Researcher: The target is an RNase H domain-containing protein from Trichinellida.

Target sequence: MLRQIDARVKQHDPVRGRWDVTGETGKVWVDASGIAIGVAVKIGGSIVEDATWLRSDDARHINMAELDAVIRGLNLALAWGLEDLEILTDSATVHRWVSDGVSGKARLSTEAAGEMLIRRRISTVQSLVEEYSLQVVVSLVKSAENKADILTRVPQEWL

Starting minibinder: QKPTFDYDNFPYTEMSLMENFDAFDRWLKKHEDKLTPEEILALYKEFERRREEAIEKAERELQ

The predicted pose of the binder on its target:
Amino acid sequence: MLRQIDARVKQHDPVRGRWDVTGETGKVWVDASGIAIGVAVKIGGSIVEDATWLRSDDARHINMAELDAVIRGLNLALAWGLEDLEILTDSATVHRWVSDGVSGKARLSTEAAGEMLIRRRISTVQSLVEEYSLQVVVSLVKSAENKADILTRVPQEWL
Amino acid sequence: QKPTFDYDNFPYTEMSLMENFDAFDRWLKKHEDKLTPEEILALYKEFERRREEAIEKAERELQ
Repeated sequence: MLRQIDARVKQHDPVRGRWDVTGETGKVWVDASGIAIGVAVKIGGSIVEDATWLRSDDARHINMAELDAVIRGLNLALAWGLEDLEILTDSATVHRWVSDGVSGKARLSTEAAGEMLIRRRISTVQSLVEEYSLQVVVSLVKSAENKADILTRVPQEWL
Repeated sequence: QKPTFDYDNFPYTEMSLMENFDAFDRWLKKHEDKLTPEEILALYKEFERRREEAIEKAERELQ
């Protein structure tokens, strides 16, 4: 996790370094498909960055891939220096799990390895929020209104 | 008409936690055009309650 942040932050990005984000709320759309995760970051009315990654090997279930998208989105928002964030997802499960995680509420029911992988992801979110004193709100949007959806659709020739 | 989820016939104990929520999320997305965010949240809370009830019942029957 932190290694990816370090790699991006160590390279000076003149566009990011010139933005005064004080008092701005960043909007971060997150999504996942069968093969990819996508993130779009909006500041001040403009999408300032978007990105796509292939799903990780240990994110077999779509909701784990969507949690990975949240983590990637938080890392991008941190690279922009944002402290107030609205995470937008079309998954009711991600909305519930991340909202509970950032508020410090209810633990997930204990089960085998699947729950451990969820806990790891939620713990990562919690660590980022705590370490950087983020203010995070999670909002549920419809799939058609998720700006990250197109980022999860790779061209057929790439498969 | 508002879509309704069949909580009584869902196979809570035949699938893992991840599979439960993946399947429920697919149903929610299939019908999202007919639901408000508040209705989706309410359906989700009821699914959580029903799932927990089914798991507790199954655990009691194993004792």

Modeller: Every structure and binding outcome here is a computed prediction, with no measured affinity behind it.

Researcher: The first candidate is L17→F, in the binder's first helix. The leucine rests against the target's W97, E111 and E115. How does phenylalanine fare?

Modeller: It scores about level with the starting design, so leucine stays. The ring still meets target W97 and E115, though not E111. This patch seems to accept more than one hydrophobic shape.

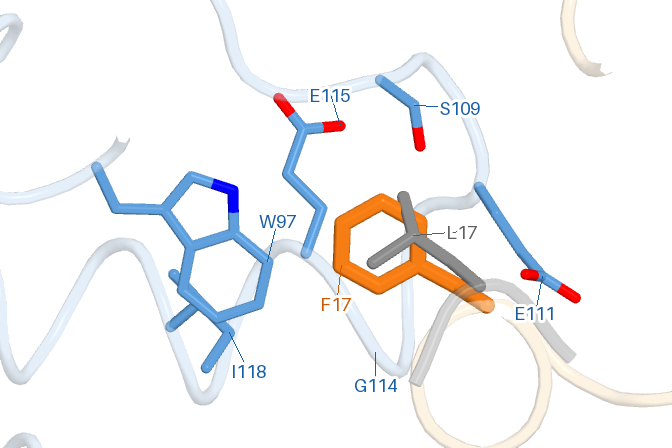
L17→F near target W97, E111 and E115, with the old side chain gray, the new one orange and target residues blue. Here and below, any dashes link polar atoms that lie close in one sampled model; some don't hold up in repeat predictions, and the text doesn't count them.

Researcher: In the same helix, binder K29 forms salt bridges with target E66 and D90. What does K29→L do?

Modeller: That candidate is predicted to bind more weakly than the start. It has no reliable placement on the target, so its contacts are unknown. The likely cost is the positive charge that paired with those acidic side chains.

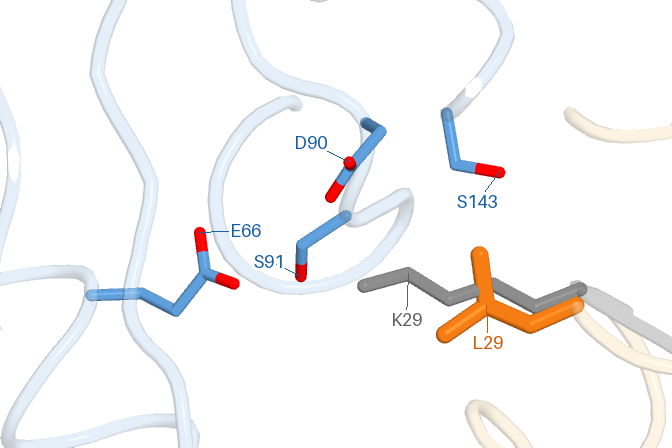
K29→L beside target E66, D90, S91 and S143.

Researcher: And E48→N, in the binder's second helix? The glutamate lies along target R96 and forms a salt bridge with it.

Modeller: A large predicted loss, and the bound arrangement becomes uncertain. Asparagine is shorter and neutral, so it probably cannot replace the charge pairing with the arginine.

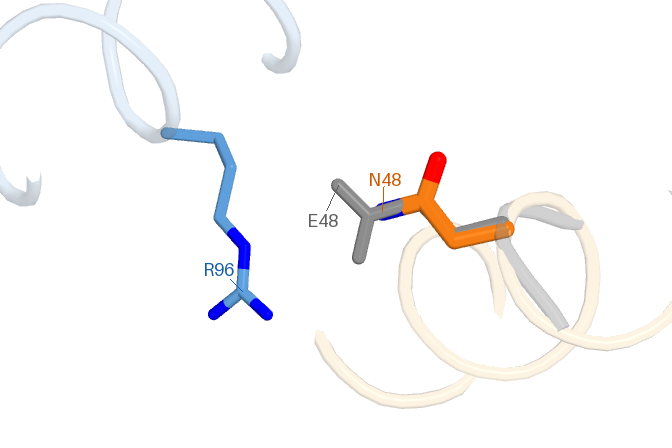
E48→N overlaid on the earlier design's pose, with target R96.

Researcher: Binder E32, in the loop between those helices, touches target K142 and S143 and hydrogen-bonds to the serine's side chain and backbone. What about E32→M?

Modeller: It scores below the starting design, with no dependable picture of the complex. Methionine has a similar reach but is a poor hydrogen-bond acceptor, which suggests that the carboxylate matters here.

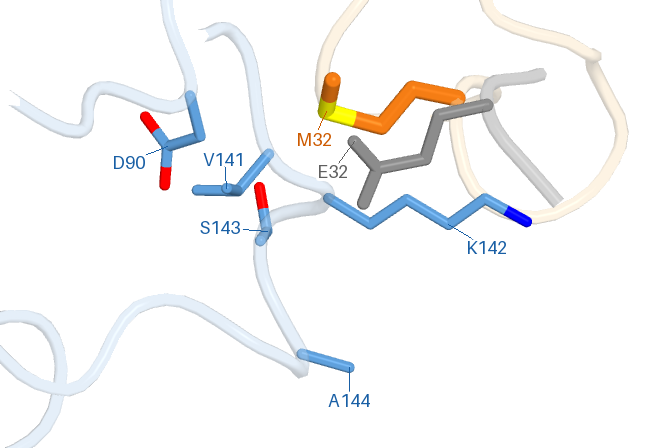
E32→M near target K142, S143 and A144.

Researcher: Back in the first helix, binder D25 hydrogen-bonds to target N63 and T93. How does D25→L compare?

Modeller: The candidate is predicted to bind far more weakly, and where it would sit is unclear. Leucine's side chain cannot hydrogen-bond, so it would probably leave those polar target groups without a partner.

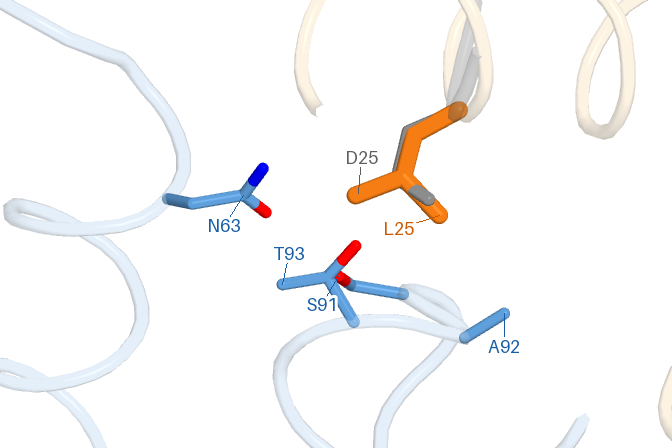
D25→L overlaid on the earlier design's pose, with target N63, S91, A92 and T93.

Researcher: Binder Y44, in the second helix, sits against target A92, T93 and R96, with a hydrogen bond to T93. What happens with Y44→F?

Modeller: A large predicted gain makes this the best design so far. The ring keeps the same neighbours without the hydrogen bond. Elsewhere, binder M18 gains contact with target N63, and binder K45 is no longer close to the like-charged target R96. Burying a hydroxyl means stripping water from it, and its hydrogen bond may not have repaid that cost.

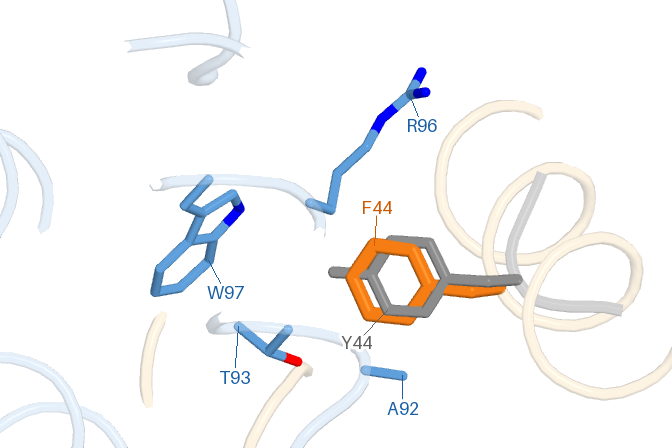
Y44→F among target A92, T93, R96 and W97.

Researcher: With F44 carried forward, the next change is E48→R, replacing the binder glutamate that pairs with target R96.

Modeller: It scores far below the best design so far, and no trustworthy pose emerges. Arginine would put a positive charge opposite another. Since neutral asparagine also fares badly, the missing salt bridge is the likely common cause, perhaps with added repulsion here.

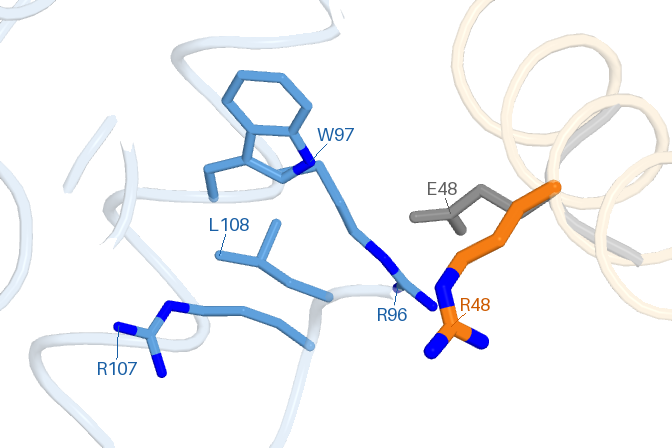
E48→R overlaid on the earlier design's pose, with target R96, W97, R107 and L108.

Researcher: Binder D22, in the first helix, touches target H61 and hydrogen-bonds to N63. What does D22→N give?

Modeller: Predicted binding is essentially unchanged, and aspartate stays. The asparagine only grazes target I62 and N63, and binder D25 loses its hydrogen bond to N63. A negative charge at position 22 appears dispensable.

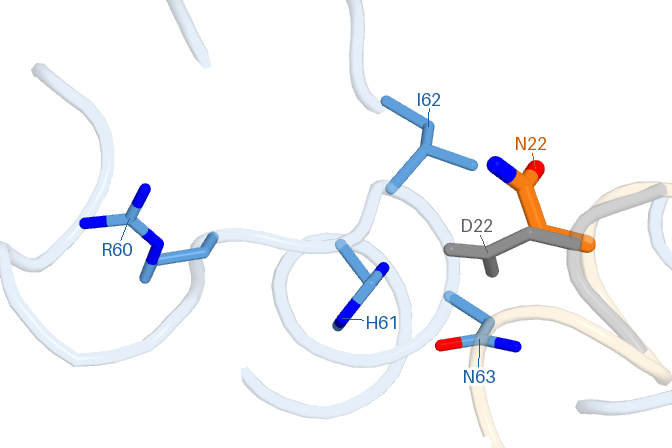
D22→N beside target H61, I62 and N63.

Researcher: In the second helix, binder R51 hydrogen-bonds to target S109 and forms a salt bridge with E111. How about R51→N?

Modeller: That is a predicted loss. Asparagine makes no lasting contact with the target, probably because it lacks the length and charge to engage that loop. Binder L17 and M18 also lose contact with target W97, and M18 with N63, so the arginine may help seat the first helix.

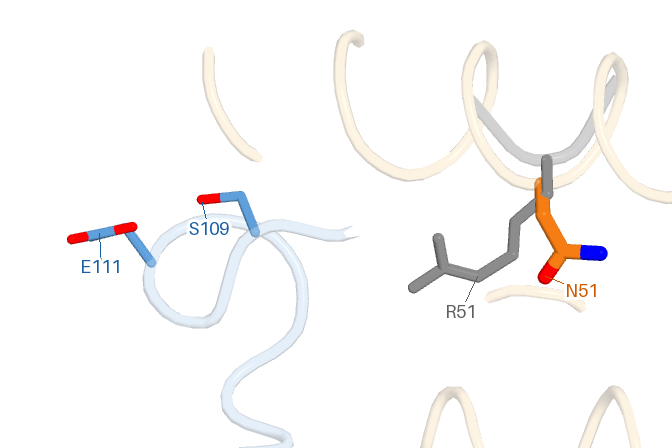
R51→N with target S109 and E111.

Researcher: Binder K45, also in the second helix, has no consistent target contact in the best design so far. What does K45→A do?

Modeller: The candidate is predicted to bind more tightly and becomes the best design so far. Alanine has no consistent contact either, so the contacts don't explain the gain. Removing a positive charge in the vicinity of target R96 might help, as might alanine's preference for helices.

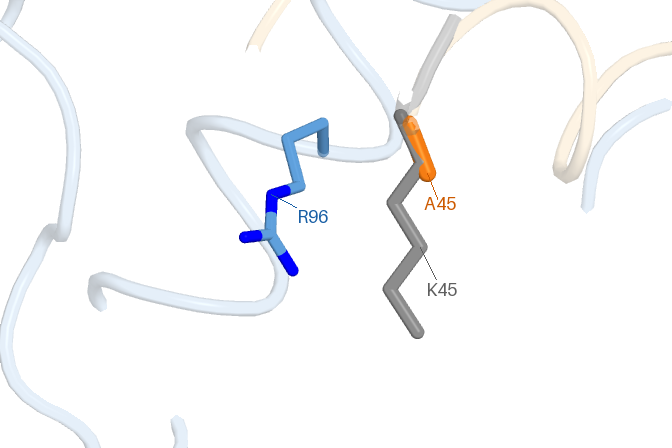
K45→A with target R96.

Researcher: The binder now carries F44 and A45, and its D22 hydrogen-bonds to target N63. How does D22→E fare?

Modeller: The prediction hardly moves, so the change is not kept. The longer glutamate lies against target H61 and I62, hydrogen-bonding to H61 and to the backbone of I62, while binder D25 loses a hydrogen bond to target S91. It looks like an even trade of polar contacts.

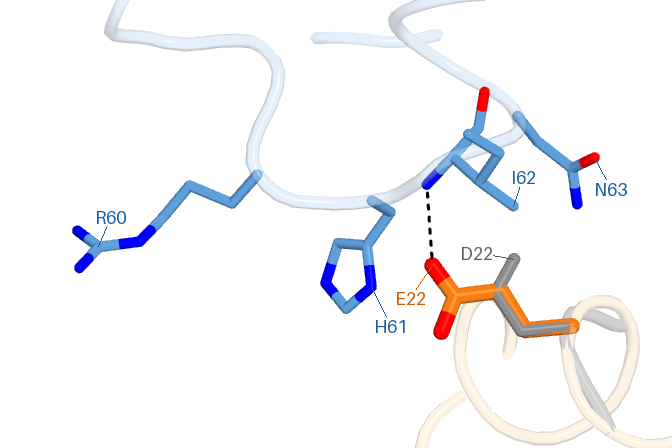
D22→E near target H61, I62 and N63.

Researcher: Binder I40, early in the second helix, leans on L140 in a target strand. What about I40→F?

Modeller: It scores below the best design so far. The ring reaches target A92 as well as L140, but binder E32 and L35 lose their backbone hydrogen bonds to target K142. The extra bulk may nudge the binder's loop away, costing more than the added contact returns.

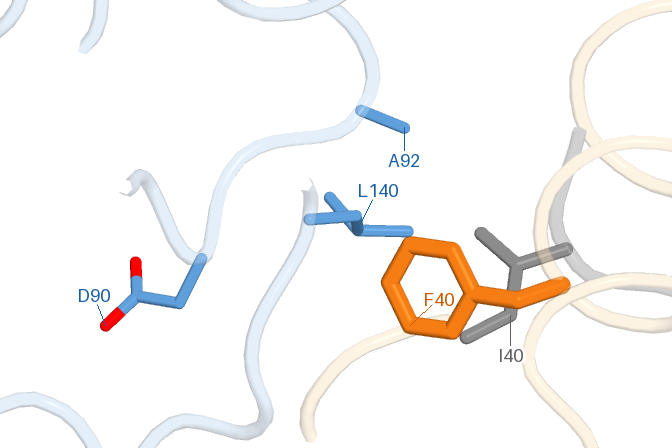
I40→F beside target D90, A92 and L140.

Researcher: Binder F44 contacts target A92, T93 and R96. What does F44→Y do, with A45 now in place?

Modeller: Restoring tyrosine gives a predicted loss, so phenylalanine stays. The ring keeps its neighbours and the hydrogen bond to target T93 returns. However, binder F21 loses contact with target T93 and W97, and binder D25 loses its bond to target S91. Both comparisons favor the ring without the hydroxyl, which may be costly to bury and disturb nearby packing.

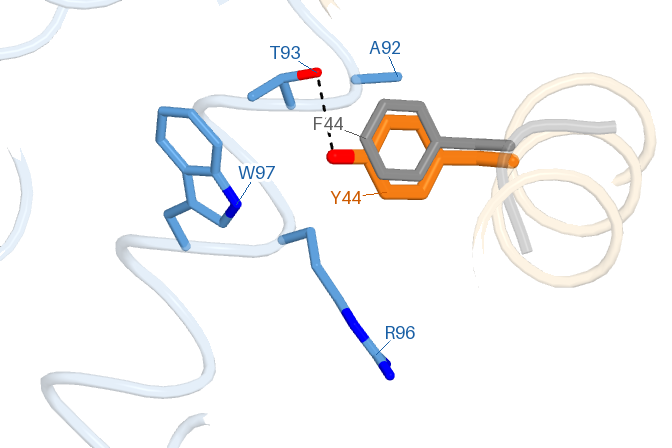
F44→Y among target A92, T93, R96 and W97.

Researcher: D22→Y puts an aromatic ring where the binder's aspartate hydrogen-bonds to target N63. What is the result?

Modeller: This candidate is predicted to bind more weakly. Tyrosine rests on target I62 without that hydrogen bond, and binder K29 loses its salt bridge to target E66. Asparagine and glutamate are both tolerated, so the ring's bulk is a likelier cause than the missing charge.

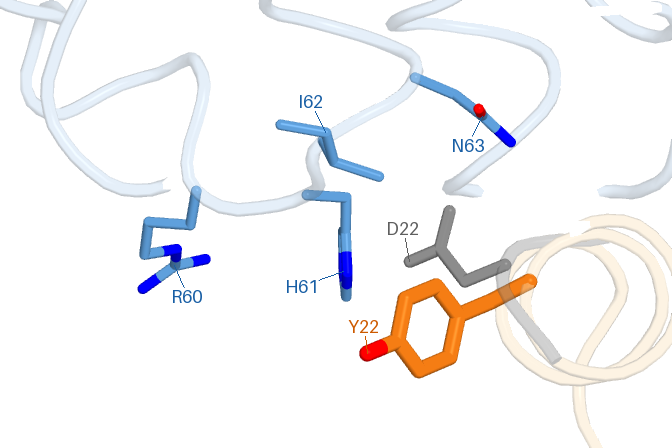
D22→Y next to target H61, I62 and N63.

Researcher: Binder P37, at the beginning of the second helix, only brushes target L140. How does P37→V compare?

Modeller: It scores above the best design so far and takes its place. Valine settles against target L140, although binder L41 loses contact with target H95. Fuller hydrophobic contact with the target's leucine is a plausible reason for the predicted gain.

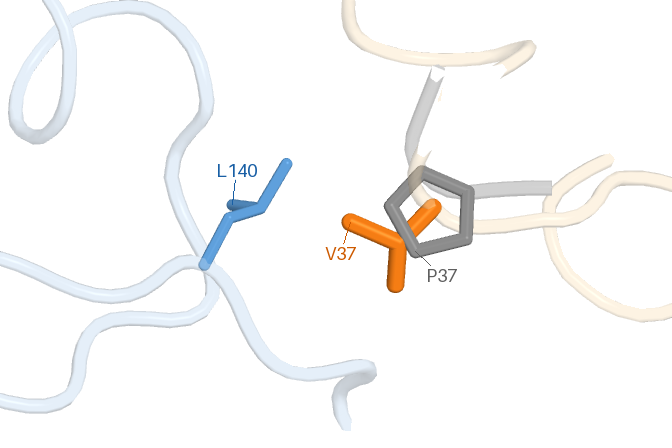
P37→V with target L140.

Researcher: With V37 kept, binder L17 touches target W97 and T110. What does L17→M give?

Modeller: Predicted binding is about the same, and leucine stays. Methionine keeps target W97 and meets E115 in place of T110. As with phenylalanine, covering the tryptophan with a hydrophobic group seems to matter more than the exact shape.

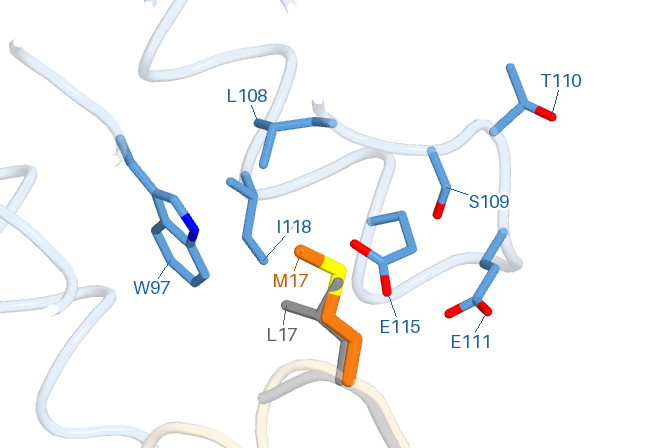
L17→M near target W97, T110 and E115.

Researcher: Which design is best overall?

Modeller: The one combining P37→V, Y44→F and K45→A. It is predicted to bind far more tightly than the start, and its interface is modelled with confidence.

Its sequence: QKPTFDYDNFPYTEMSLMENFDAFDRWLKKHEDKLTVEEILALFAEFERRREEAIEKAERELQ

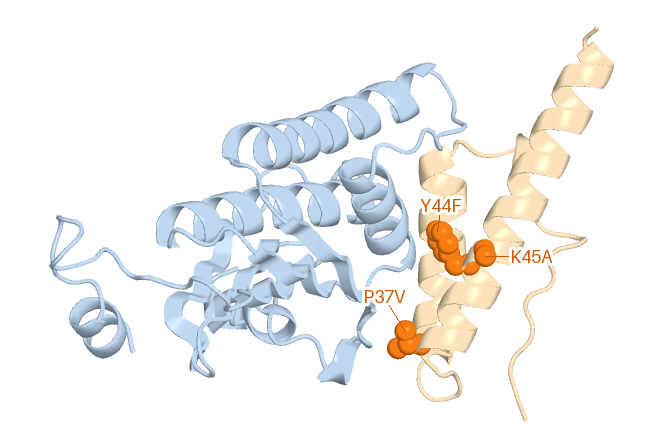
The whole final complex, with the target pale blue, the binder pale orange and the side chains that differ from the start as orange spheres.

Researcher: What does this target want from a binder?

Modeller: The predictions favor hydrophobic packing supported by matched polar contacts. Binder position 44 prefers phenylalanine to tyrosine against target A92, T93 and R96. Binder L17, M18 and F21 cover target W97, with leucine, phenylalanine and methionine about equal at 17. Binder V37, I40 and L41 gather around target L140, where branched aliphatic side chains appear to fit well.

Among the polar positions, the predictions most strongly favor keeping binder E48 opposite target R96, and binder D25 hydrogen-bonded to target N63, S91 and T93. They also favor long, positive side chains at binder 29 and 51, the first facing target E66 and D90 and the second E111, plus glutamate at 32 for target S143. Binder position 22 accepts aspartate, asparagine or glutamate, and 45 does better with alanine than lysine.

The predictions argue against neutralizing or reversing the charge at binder 48, swapping the polar groups at 25, 29 or 32 for hydrophobic ones, putting a short neutral residue at 51, or adding aromatic bulk at 22 or 40.